Interviewer: Which surface of the target does this binder cover?

Designer: The target is a DUF1289 domain-containing protein from Gammaproteobacteria. The 71-residue minibinder lays two helices across a helix near the target's C-terminus, the tail beyond it and a loop near the N-terminus. All structures and outcomes here are computed by comparing predicted interfaces, not measured.

Interviewer: The target sequence is MSNHRIKTPCVGLCSTVYGDLVCRGCKRFHHEVIQWNGYSEEEKQAVWRRLELLLEQVMVAKLEVFDEDRLRTQLEQRQVRFVAQQSPYCWAYQLIARGARVINQLEAYGIVLLPEFRDWALPELRDAIDREFFLLSEAHYGRYIAPRFLHDTR

The starting binder is QSEIEKIIEKIRKKTIEIKKLTKPLEFVEKNPQLMSKEEHEDMIDDLRQDIHQLKLQVIFLKKELIKLINQ

Predicted complex (target, then binder):
Amino acid sequence: MSNHRIKTPCVGLCSTVYGDLVCRGCKRFHHEVIQWNGYSEEEKQAVWRRLELLLEQVMVAKLEVFDEDRLRTQLEQRQVRFVAQQSPYCWAYQLIARGARVINQLEAYGIVLLPEFRDWALPELRDAIDREFFLLSEAHYGRYIAPRFLHDTR
Amino acid sequence: QSEIEKIIEKIRKKTIEIKKLTKPLEFVEKNPQLMSKEEHEDMIDDLRQDIHQLKLQVIFLKKELIKLINQ
Repeated sequence: MSNHRIKTPCVGLCSTVYGDLVCRGCKRFHHEVIQWNGYSEEEKQAVWRRLELLLEQVMVAKLEVFDEDRLRTQLEQRQVRFVAQQSPYCWAYQLIARGARVINQLEAYGIVLLPEFRDWALPELRDAIDREFFLLSEAHYGRYIAPRFLHDTR
Repeated sequence: QSEIEKIIEKIRKKTIEIKKLTKPLEFVEKNPQLMSKEEHEDMIDDLRQDIHQLKLQVIFLKKELIKLINQ
């Protein structure tokens, strides 16, 4: 039976800032960053699935990927790293995160912004997506992780 | 003196945690479209309960601090 090594979500900016519940870079829960190397393959996959789900939830509130093949082709031509097995909305995030300052028309990439965001500058959209992904991850920490610790400090 | 300092640090940490949960709570309250209605209601209830428990713990710690100072 072969073991598959799952890549860390860390992009080199993860920190253990005191008091943070969630890493600002990768959006993992703080304890997940610390414990990552001790996780099983199943545990690492569960963390990745949560991150992808949360990011997708934020992305679908901002835009629509109407042409996945066009998006993939453009990412490959521009050498933007993406994980092919992830949702096209995760691919769209990589495009915006890396190219916000140079992209003129998202439609060329198979993406259209929802009406309320059509006039937003892409750097502002990128920053809003990152902030909302962070906040949504913090909400999930509060719901699923924080209760484990709230009853221990009496 | 050392016990007083430990209680003050506990109060500080819990106050920070209340602030760190308040922002995501407000975000979720303003964005019901991010999840199903049931998930949204449950998320809000859970976050409000977390914050409530932290506030009760801060009140308890402040009372303990006053007792120690008055010894």

Is E39->I + D50->E in the binder an improvement or a regression?

Designer: On helix 2, E39 grazes target R143 and D50 rests against target L150. The pair is a large predicted regression. No reliable bound arrangement emerges, and neither edit can be blamed alone.

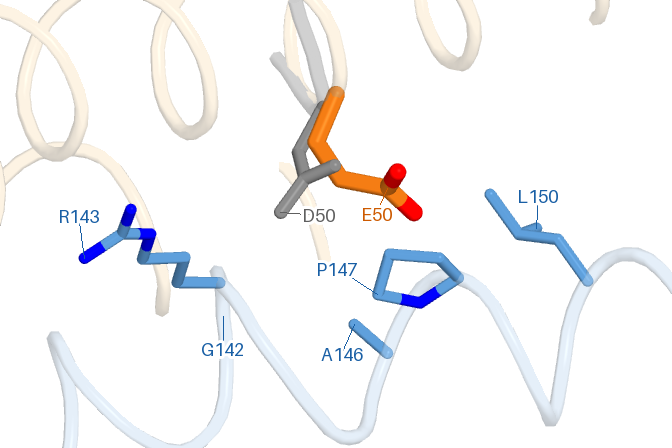
D50->E is shown with the old side chain gray, the new one orange, and target G142, R143, P147 and L150 blue. Only one of the repeated predictions is pictured each time, with dashes for its possible hydrogen bonds; a bond that most other predictions lack is treated as absent in the text.

Interviewer: Does V28->L make a better binder?

Designer: V28, on helix 1, only brushes target A139. The variant is predicted to be much poorer. Its placement is uncertain; perhaps the longer side chain has too little room.

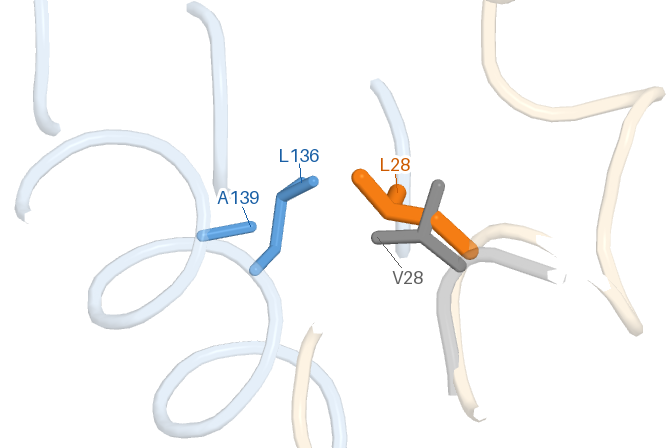
V28->L is shown beside target L136 and A139.

Interviewer: What does K23->R + P24->V do to the strength of the complex?

Designer: On helix 1, K23 skims target L135, while P24 nestles against target L135, E138 and A139. The pair greatly weakens the modelled complex. No dependable pose remains. Proline's compact ring may suit that patch, though the arginine could also be responsible.

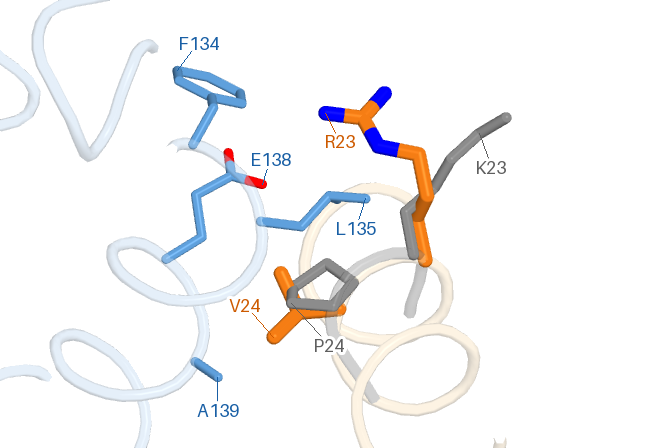
K23->R + P24->V is overlaid on the earlier pose near target L135, E138 and A139.

Interviewer: How would L47->K change engagement with the target?

Designer: L47, on helix 2, lies against target A139 and G142. Predicted engagement weakens sharply. The binder finds no convincing position, plausibly because these small residues offer nothing to offset a buried charge.

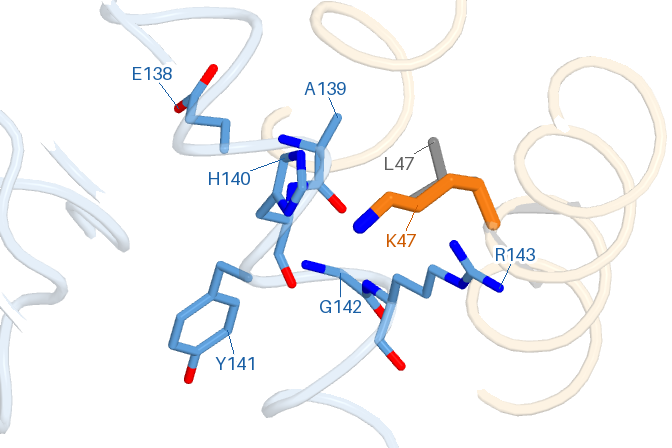
L47->K is overlaid on the earlier pose beside target E138 through R143.

Interviewer: If I ordered E17->L, should I expect better or worse binding?

Designer: E17, on helix 1, has no consistent target partner. Expected binding is far better, and this becomes the current lead. The leucine meets target L21. The gain could come from that hydrophobic contact or from removing a charge beside a nonpolar surface.

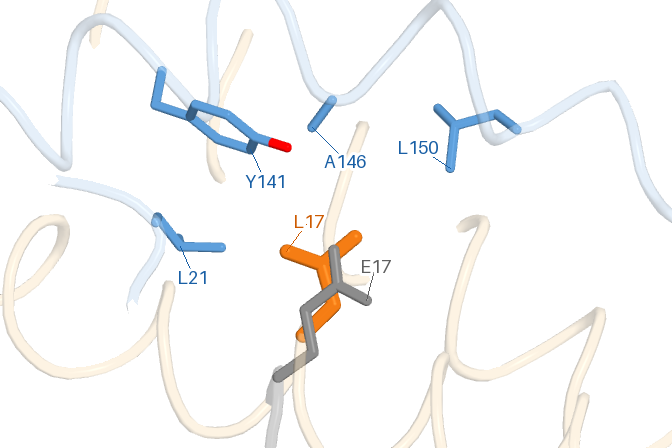
E17->L is shown with target L21, Y141, A146 and L150.

Interviewer: Is F27->Q an improvement or a regression over the current lead?

Designer: F27, on helix 1, covers target E132, L135 and L136. The prediction is a large regression. The pose becomes unreliable, suggesting that a polar amide cannot replace an aromatic ring against those leucines.

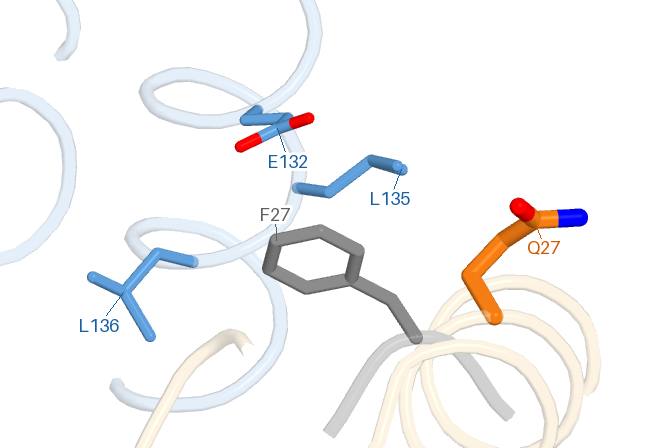
F27->Q is shown with target E132, L135 and L136.

Interviewer: Is the L17->P version a better binder?

Designer: L17 leans on target L21. This version is predicted to be poorer. Proline makes no lasting contact, although binder R12, I16 and L21 gain contacts with target Y18, G19 and L21, respectively. Lacking a backbone NH, it may distort helix 1 here.

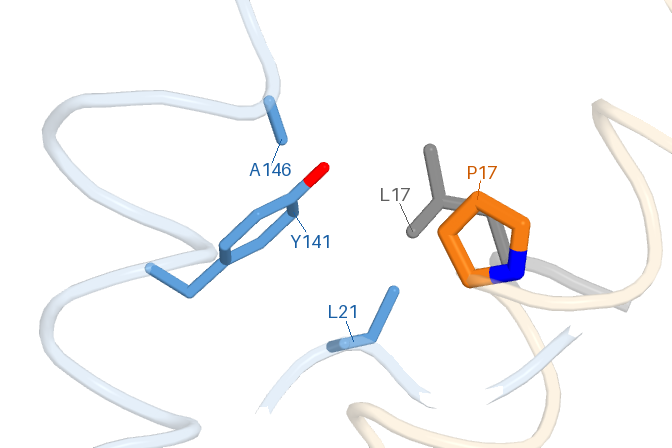
L17->P is shown near target L21, Y141 and A146.

Interviewer: What does L47->F + Q53->F do to the complex?

Designer: L47 sits against target A139 and G142, and Q53, further along helix 2, hardly reaches target L150. The modelled complex is much weaker. There is no trustworthy pose to inspect. A ring at 47 might crowd the target helix, but the edits are not separated.

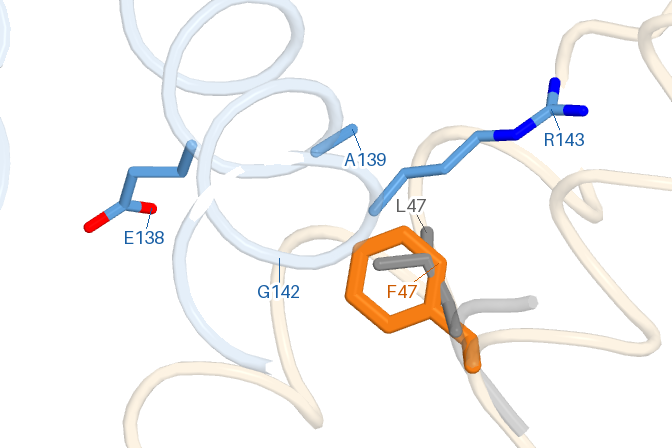
L47->F is shown with target E138, A139, G142 and R143.

Interviewer: How would D42->G + Q57->N change engagement?

Designer: Both are on helix 2. In the current lead, D42 just brushes target R143, while Q57 hydrogen-bonds to the target's L150 backbone and touches its L150 and T153. Predicted engagement strengthens, so both edits carry forward. G42 remains marginal, N57 keeps the hydrogen bond without the packing, and binder Q53 settles against target L150. The shorter amide may let the tail sit differently, but credit belongs to the pair.

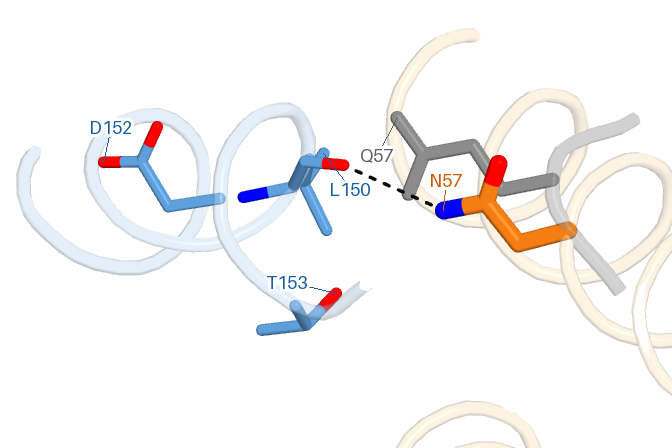
Q57->N is shown beside target L150, D152 and T153.

Interviewer: Would D50->N bind better or worse?

Designer: D50 contacts target L150. Predicted binding improves, and the edit joins the current lead. N50 hydrogen-bonds to the backbone of target G142 and R143 and rests on target P147. Binder K10 and K14 also gain hydrogen bonds to the backbone of target D152 and F149, respectively. The likely reason is that asparagine can donate hydrogen bonds to carbonyls, which charged aspartate cannot.

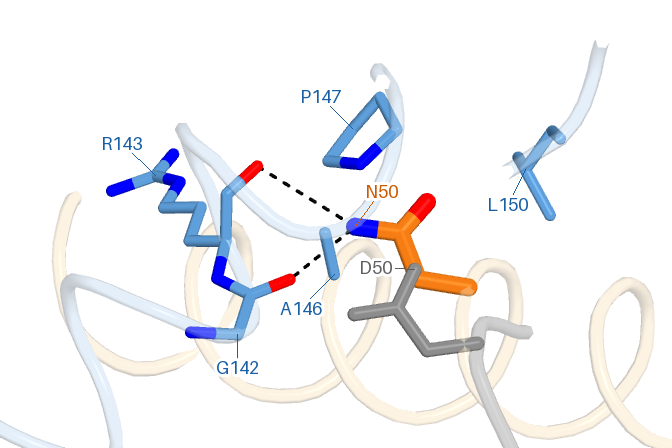
D50->N is shown with target G142, R143, P147 and L150.

Interviewer: Is K14->H an improvement or a regression?

Designer: K14, on helix 1, bonds to the target's F149 backbone and forms a salt bridge with its D152. The variant is predicted to be on par, so the current lead stays. Histidine lies against target F149, while binder K10, I16 and F60 lose packing contacts. The ring's contact may offset those losses.

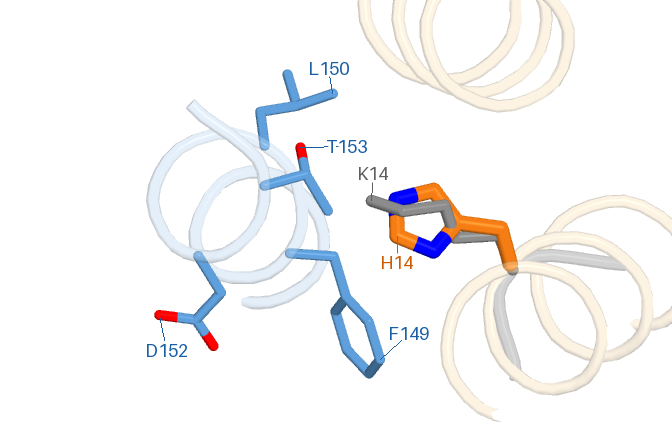
K14->H is shown near target F149, L150, D152 and T153.

Interviewer: Does I16->R + M43->I make a better binder?

Designer: I16, on helix 1, touches target G19, and M43, on helix 2, spans target A139, H140 and R143. Predicted binding is level, and neither edit is kept. R16 reaches target Y18 as well as G19, while I43 gives up target H140. Binder R12 loses its packing against target Y18, and binder K20 no longer sits near the like-charged target R24. Gains and losses may cancel.

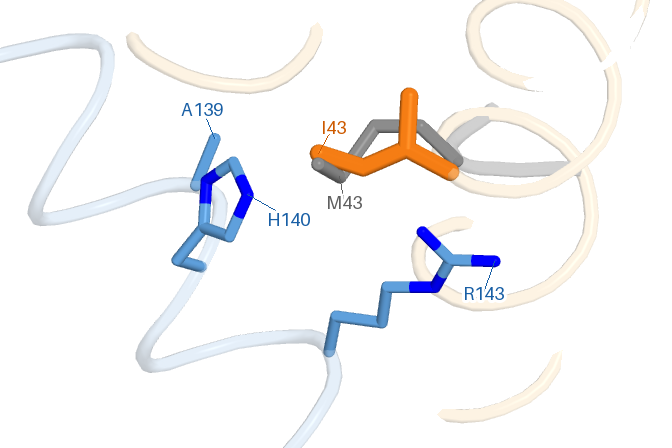
M43->I is shown with target A139, H140 and R143.

Interviewer: What does P24->I + E39->D do to the strength of the complex?

Designer: P24 fits against target L135, E138 and A139, and E39 grazes target R143. The pair greatly weakens the predicted complex. I24 loses target L135, while D39 stays peripheral. Binder K20 and N57 gain hydrogen bonds to the target backbone, but K14 loses its salt bridge, I16 loses target G19 and L17 loses target Y141. A branched residue at 24 may shift helix 1, though that edit is not isolated.

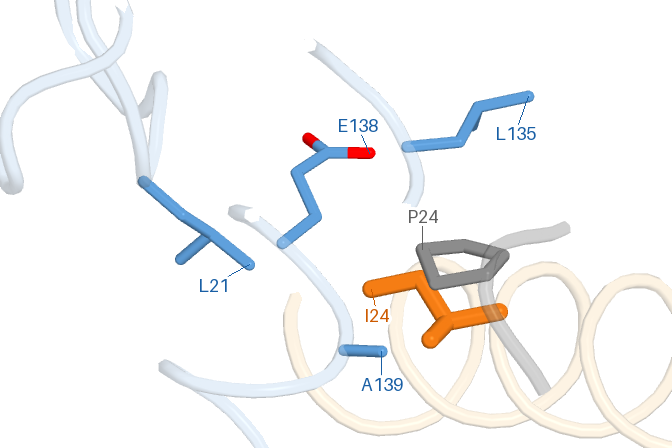
P24->I is shown beside target L21, L135, E138 and A139.

Interviewer: How would L17->G change engagement?

Designer: L17 now contacts target L21, Y141, A146 and F149. Modelled engagement is essentially unchanged, and leucine stays. Glycine only skims target L150. Binder E9 replaces R12 in hydrogen-bonding to target Y18, and binder K10 moves from target D152 to the backbone of T153 and R154. This suggests that the earlier gain owes more to removing glutamate than to adding leucine, although the rearranged bonds may compensate.

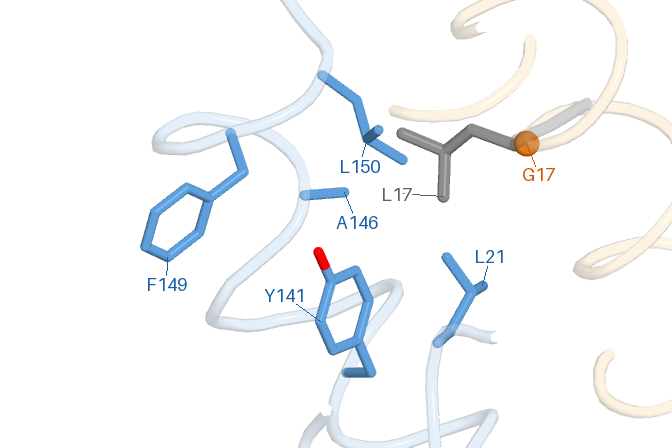
L17->G is shown with target L21, Y141, A146, F149 and L150.

Interviewer: If I ordered R12->Q, would it bind better or worse?

Designer: R12, on helix 1, lies against target Y18 and hydrogen-bonds to it. Expected binding is about the same, so arginine remains. Glutamine has no stable target contact, which suggests that this interaction contributes little.

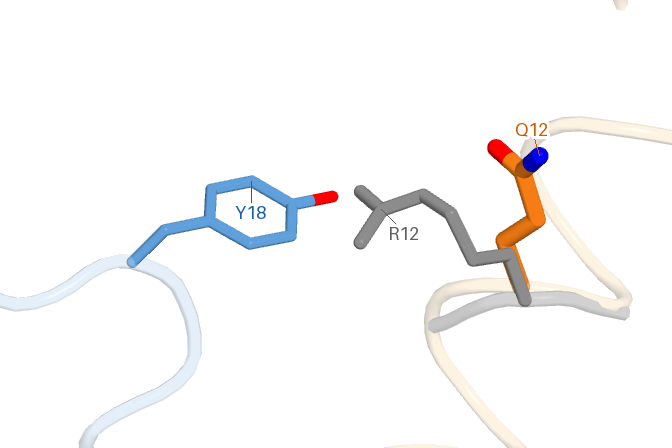
R12->Q is shown beside target Y18.

Interviewer: Is K10->H + L17->M an improvement or a regression?

Designer: K10, on helix 1, touches target D152 and bonds to its backbone, while L17 sits among target L21, Y141, A146 and F149. The pair is predicted to be on par and is not kept. Methionine retains leucine's partners, probably because it is similarly hydrophobic, whereas histidine only brushes the target's tail. Binder K20 gains packing against target D20, R12 loses its bond to target Y18, and N57 loses contact with target T153.

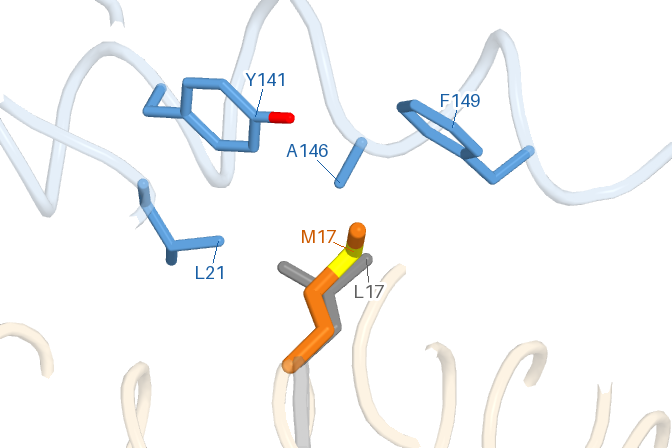
L17->M is shown with target L21, Y141, A146 and F149.

Interviewer: Which design comes out best overall?

Designer: The one carrying E17->L + D42->G + D50->N + Q57->N, which has a confidently modelled interface and is predicted to bind far better than the start.

Its sequence is QSEIEKIIEKIRKKTILIKKLTKPLEFVEKNPQLMSKEEHEGMIDDLRQNIHQLKLNVIFLKKELIKLINQ

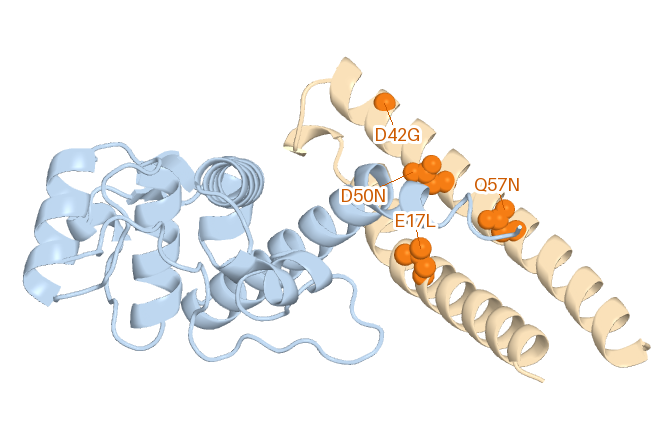
The whole final complex is shown with the target pale blue, the binder pale orange and the changed side chains as orange spheres.

Interviewer: What does this target want from a binder?

Designer: The predictions favor a nonpolar core of binder P24, F27, M43 and L47 against the target helix from E132 to R143, with binder D46 forming a salt bridge to target R143. At binder position 50 they favor an amide that can bond to the target backbone. At 17 they favor an uncharged residue, with leucine, methionine and glycine performing alike. G42 and N57 are favored as a pair, and binder Q53, L54, N57, F60 and L61 line the target's tail at L150 and T153. Binder positions 10, 12, 14, 16 and 43 tolerate the replacements tried, some only in pairs.

The predictions disfavor glutamate or proline at 17, glutamine at 27, leucine at 28 and lysine at 47. Replacing P24 or enlarging L47 also looks risky, though that evidence comes only from paired edits.